# Mutations in a minibinder against a BrnT family toxin

The target was a bacterial BrnT family toxin.

Target sequence: MAKARFEWDSKKDQENQRKHGVSFAKAQFAFADPDRVIAEDFSHSSSERRYYCFGWVEGGVMTVRFTYRDDLIRIFGAGYWRKGKETYERERPIHGRTSRKAEGRS

Starting binder sequence: MLTPEELLEKADKLAKSKDWAKELDKFFKKYSLEQLYEVQEVIKARGGSKYRKVDIELKAEIVRKQQ

In silico complex, binder last:
């Protein structure tokens, strides 16, 4: 039986876990958030386009860095970063800054 | 019952609409994991770069259904 076609370098996954406390296996669940935001990273002249996925995972907004290649999503970075959380909240229907709380609660 | 090829073609048409991400989410939600896996194989066989938007949303639904 086939699975979703995500991939990553196991060494980078281990490094990400050491540096940011996030595994890439966990990071794929950011895509499951129906309110996730996908944005292109235009900050490089790389030959391969890079993207962010901002999505809710385990009590907070995770930022996932990925590329798309042929039929695969390739994850190369992930973490809980303030700028990603801000982007996610800005792109949602408005009210995340009222009485609702996201991280660390309910 | 739609074939995986027919599913992909319907999804590709939705990918051309203004609100394509929401349309694709709604579309793929209707189908089983097995059907979605078959669409992945068609995308692989045809070349994924043509279907990037569709495939990212397809994979999102696969992850969602596996939770």

All structures were computed, and changes in binding reflect a prediction model's rating of each variant's interface, not measurements.

## p.Gln67Trp

In the starting design, which served as the first template, the binder's terminal Gln67 rested against target Phe29. Predicted affinity decreased with tryptophan there. Trp67 still met Phe29, and binder Gln40 and Ile56 gained contacts with target Arg5 and Phe31, so the contacts did not explain the loss.

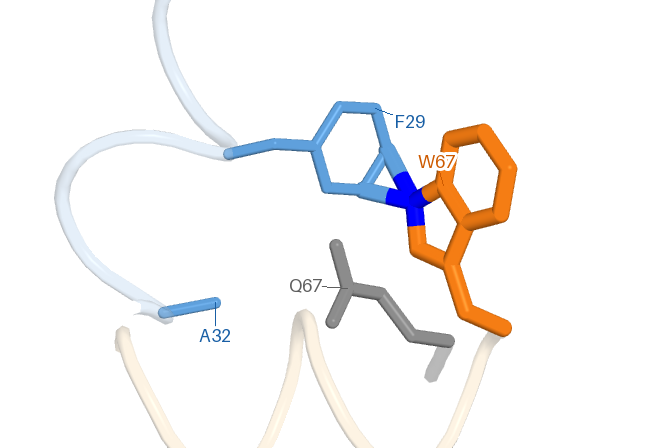
p.Gln67Trp beside target Phe29 and Ala32, with the old side chain gray, the new one orange and target residues blue. Dashes in these pictures mark polar contacts in a single prediction; the discussion ignores those that don't recur across predictions.

## p.Tyr37Lys

Tyr37, in binder helix 3, lay against target Met1, Ala2 and Lys3. The lysine mutant was far inferior by the score. It could not be placed reliably, perhaps because a flexible, charged chain was a poor substitute for a ring beside the target's positive amino terminus.

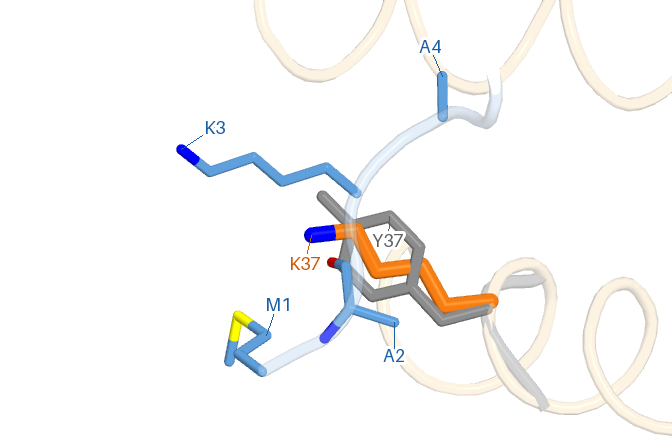
p.Tyr37Lys laid onto the template's pose, near target Met1, Ala2, Lys3 and Ala4.

## p.Ser49Phe and p.Asp55Lys

In binder helix 4, Ser49 grazed target Tyr68, while Asp55 lay against that tyrosine and hydrogen-bonded to it. Predicted binding was much weaker for the double mutant, and its pose was uncertain. Added bulk, reversed charge or a lost hydrogen bond could each have contributed.

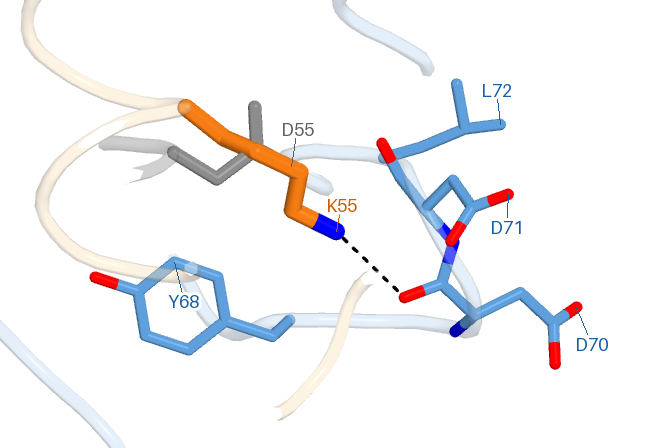
p.Asp55Lys with target Tyr68, Asp70, Asp71 and Leu72.

## p.Asp55Met and p.Ala60Leu

This mutant replaced binder Asp55, the partner of target Tyr68, and Ala60, which sat against target Phe31 and Arg36. Predicted affinity fell sharply. No dependable pose emerged, but methionine could not have reproduced the carboxylate's hydrogen bonding, and leucine may have been too large.

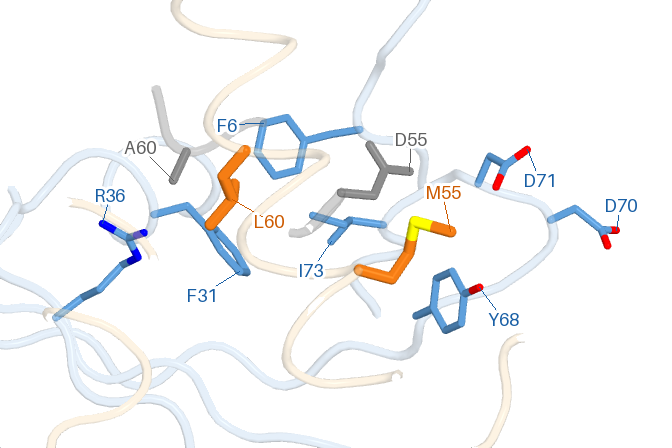
p.Ala60Leu and p.Asp55Met among target residues including Phe31, Arg36 and Tyr68.

## p.Glu41Asp

Glu41, in binder helix 3, only brushed target Ala2. Shortening it to aspartate increased predicted affinity, and the mutant became the template. Asp41 had no consistent contact with the target, leaving the gain unexplained.

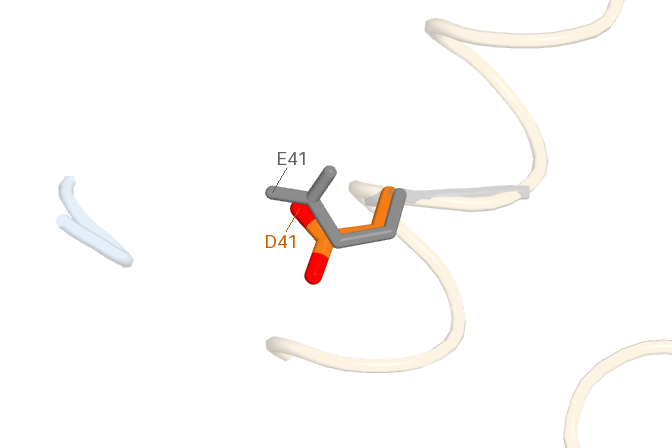
p.Glu41Asp, with the old binder laid onto the new pose and no target residue close enough to draw.

## p.Lys44Ser

Binder Lys44, also in helix 3, made slight contact with target Asp71. With serine, predicted binding became much weaker. Yet Ser44 hydrogen-bonded to Asp71, and the backbone of binder Gly48 gained a bond to target Tyr68. These added bonds gave no reason for the drop.

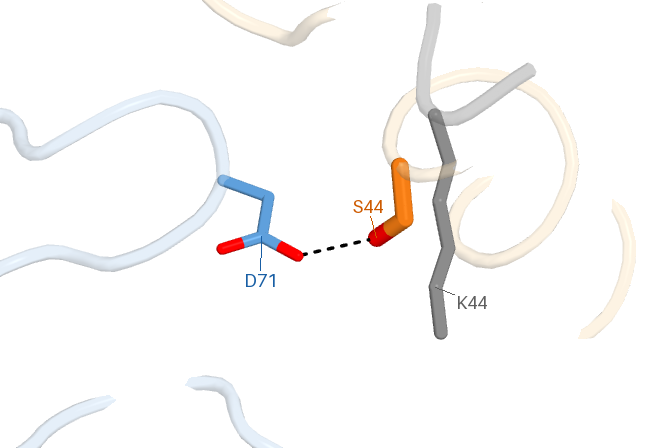
p.Lys44Ser next to target Asp71.

## p.Ala60Phe

Binder Ala60, whose methyl group met target Phe31 and Arg36, was changed alone to phenylalanine. Predicted affinity decreased steeply, and the model found no reliable placement. The ring probably needed more room than was available where helix 4 lay against the target.

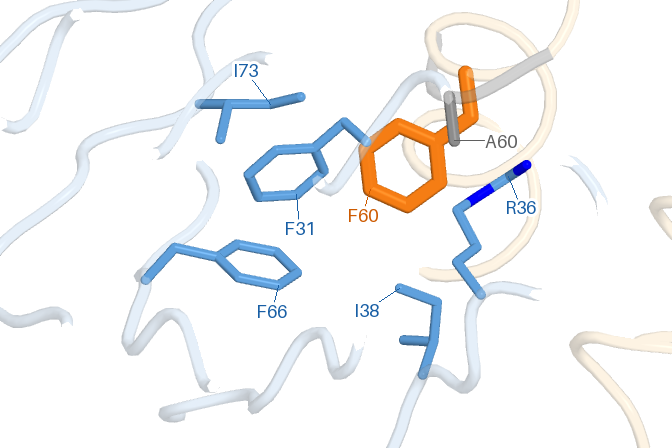
p.Ala60Phe amid target Phe31, Arg36, Ile38, Phe66 and Ile73.

## p.Lys22Arg

Lys22, in binder helix 2, formed a salt bridge with target Glu91. The arginine mutant was superior by the score and became the template, retaining Asp41. In place of the salt bridge, Arg22 lay against target Arg92. Arginines can stack their flat guanidinium groups despite like charges, although these contacts did not clearly explain the gain.

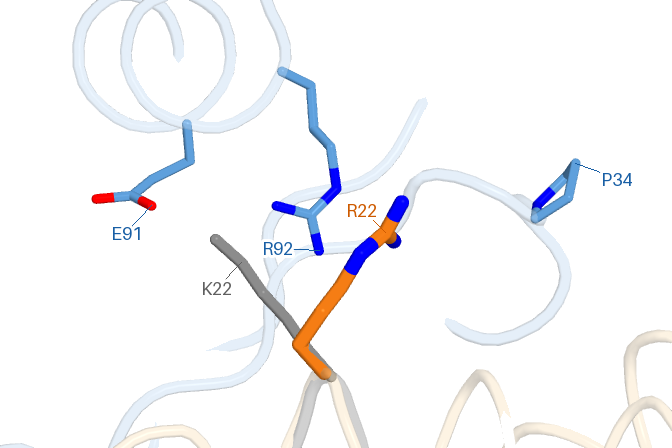
p.Lys22Arg with target Pro34, Glu91 and Arg92.

## p.Ile56Phe

Ile56, in binder helix 4, nestled among target Ile38, Tyr51, Phe66 and Tyr68. Phenylalanine brought a large fall in predicted affinity and left the pose uncertain. Since both residues are hydrophobic, the likely problem was the fit of a larger, flat ring into this patch.

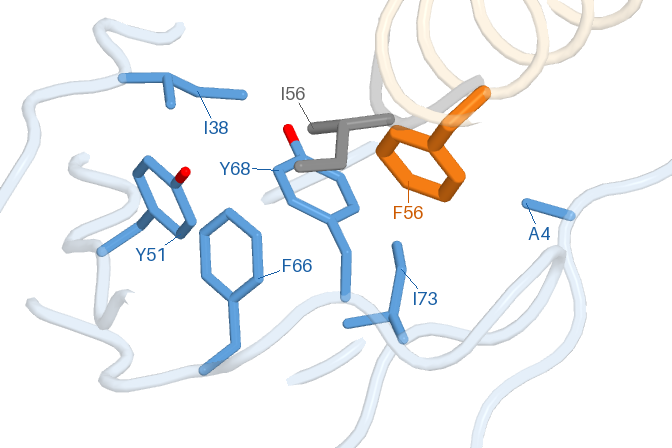
p.Ile56Phe among target residues including Ile38, Tyr51, Phe66 and Tyr68.

## p.Trp20Val and p.Gln67Trp

Binder Trp20, in helix 2, covered target Ile38 and Tyr51, while Gln67 touched target Ala32 in this template. Together the mutations made predicted binding far weaker. Trp67 met target Phe29 and Ala32, but Val20 had no lasting contact, and binder Ala21, Lys29 and Gly48 also lost interactions. Removing the large ring at position 20 may have loosened helix 2, though that mutation was never tested alone.

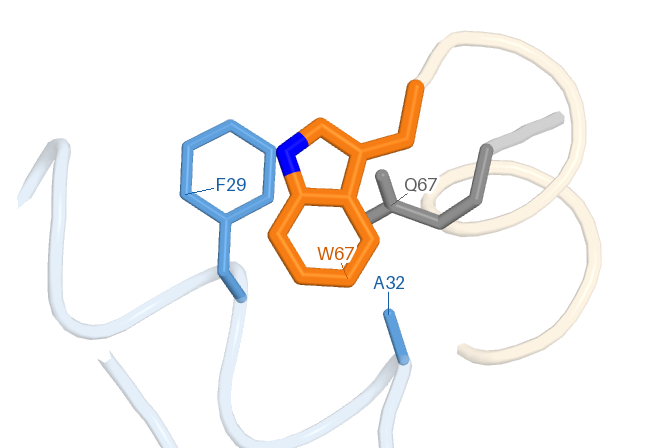
p.Gln67Trp near target Phe29 and Ala32.

## p.Ala60Val

Valine added two methyl groups to binder Ala60, which faced target Phe31 and Arg36. By the score, this mutant was far inferior. Val60 kept both neighbours, but binder Arg52, Ile56 and Val63 lost contact with target Tyr51, Ile38 and Ala32, respectively. Even modest bulk apparently kept helix 4 from seating closely, in keeping with the larger substitutions here.

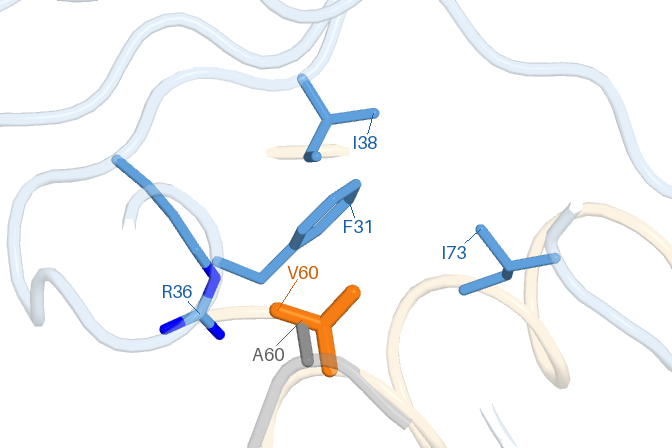
p.Ala60Val with target Phe31, Arg36, Ile38 and Ile73.

## p.Arg52Trp

Arg52, in binder helix 4, ran along target Tyr51, Tyr68 and the like-charged Arg49. Predicted affinity fell markedly with tryptophan. Trp52 removed the charge pairing and kept both tyrosine contacts, but binder Trp20 lost target Tyr51 and binder Ile56 lost target Ile38. The rigid ring may have disturbed packing that the flexible arginine allowed.

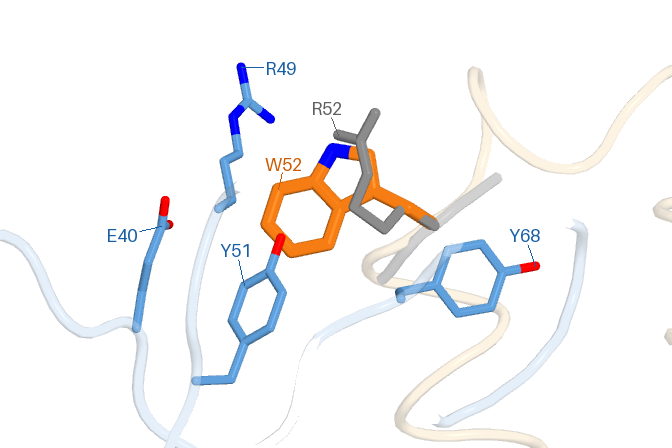
p.Arg52Trp beside target Glu40, Arg49, Tyr51 and Tyr68.

## p.Asp25Met and p.Asp55Glu

Binder Asp25, in helix 2, made a salt bridge with target Arg36, and binder Asp55 hydrogen-bonded to target Tyr68. Replacing both weakened predicted binding. Met25 touched Arg36 without balancing its charge, while Glu55 kept the hydrogen bond but approached the negative target Asp71, which lost its bond to binder Gly48. Either mutation may have outweighed a new salt bridge between binder Lys53 and target Glu40.

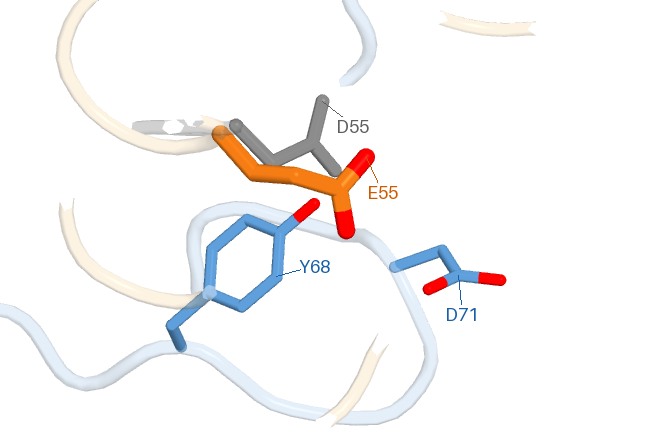
p.Asp55Glu with target Tyr68 and Asp71.

## p.Ala60Trp and p.Gln66Asp

Binder Ala60 abutted target Phe31 and Arg36, and Gln66, at the end of helix 4, hydrogen-bonded to target Arg5. This pair of mutations greatly decreased predicted affinity, and no trustworthy pose resulted. Crowding by Trp60 would fit the earlier single mutants, but the effect of Asp66 could not be separated.

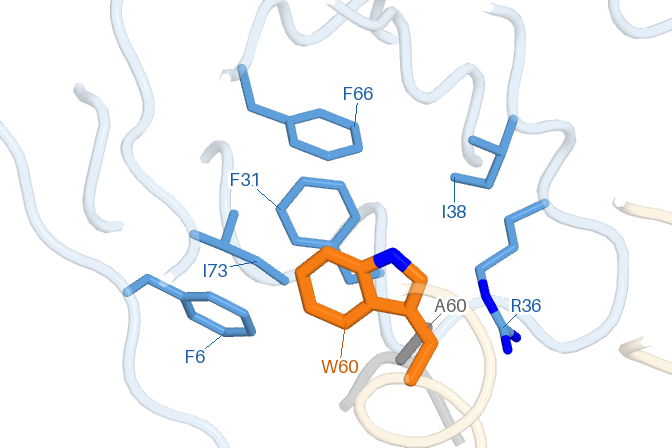
p.Ala60Trp among target residues including Phe6, Phe31 and Arg36.

## p.Arg22Gln and p.Glu61His

Binder Arg22 leaned on target Arg92, while Glu61, in helix 4, formed a salt bridge with target Arg36. Predicted binding was far weaker after both were replaced. Gln22 and His61 only skimmed those partners, and binder Lys29 lost its hydrogen bond to the backbone of target Pro34. The missing salt bridge and a looser helix 2 were both plausible causes.

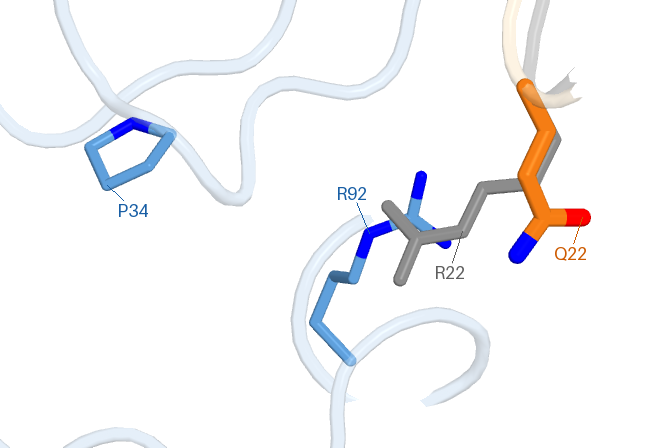
p.Arg22Gln near target Pro34 and Arg92.

## p.Val63Leu and p.Gln66Glu

Near the end of binder helix 4, Val63 touched target Phe6 and Ala32, and Gln66 hydrogen-bonded to target Arg5. Predicted affinity rose, and both mutations were kept. Leu63 additionally reached target Phe29, and Glu66 formed a salt bridge with Arg5. Elsewhere, binder Lys53 paired with target Glu40, and binder Arg52 stopped packing against target Arg49. Fuller hydrophobic contact and better charge pairing probably helped, though neither mutation was tested alone.

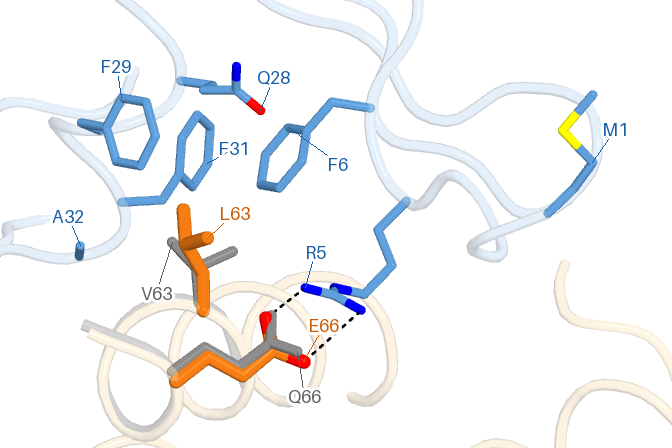
p.Val63Leu and p.Gln66Glu with target residues including Arg5, Phe6, Phe29 and Ala32.

## The design with p.Lys22Arg, p.Glu41Asp, p.Val63Leu and p.Gln66Glu

The best design carried these four mutations. Its interface was confidently modelled, and its predicted binding was much stronger than that of the starting design.

Final binder sequence: MLTPEELLEKADKLAKSKDWARELDKFFKKYSLEQLYEVQDVIKARGGSKYRKVDIELKAEILRKEQ

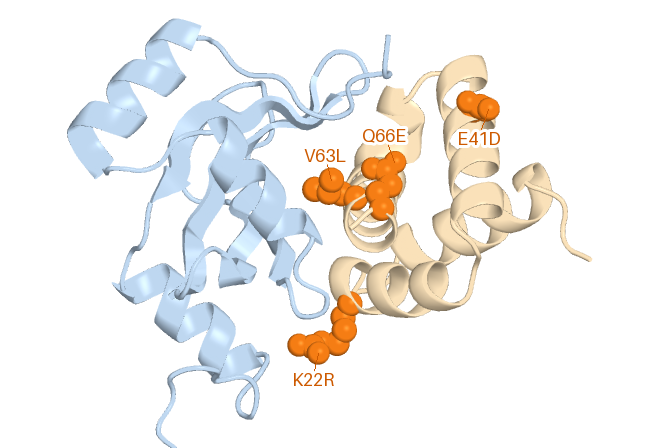
The final complex, with the target pale blue, the binder pale orange and side chains that differ from the start as orange spheres.

## What the predictions favored

The predictions favored a binder whose helix 4 sat closely on the target's hydrophobic surface. That meant isoleucine at 56 among target Ile38, Tyr51, Phe66 and Tyr68, a small alanine at 60, and an aliphatic residue such as leucine at 63. Aromatic residues at binder positions 20 and 37 also appeared worth keeping.

Around this core, the favored design placed acidic residues at 25, 57 and 61 against target Arg36, glutamate at 66 against target Arg5, lysine at 53 against target Glu40, and aspartate at 55 against target Tyr68. Support for these came only from modelled contacts and paired mutations. Single mutants favored binder Arg22, Asp41, Lys44 and Arg52 over the alternatives tried.

The changes to avoid were extra bulk at 60, aromatic rings at 52 or 56, and probably removal of the acids facing target Arg36. A new hydrogen bond or the removal of a like-charge pair was not enough by itself to raise predicted affinity.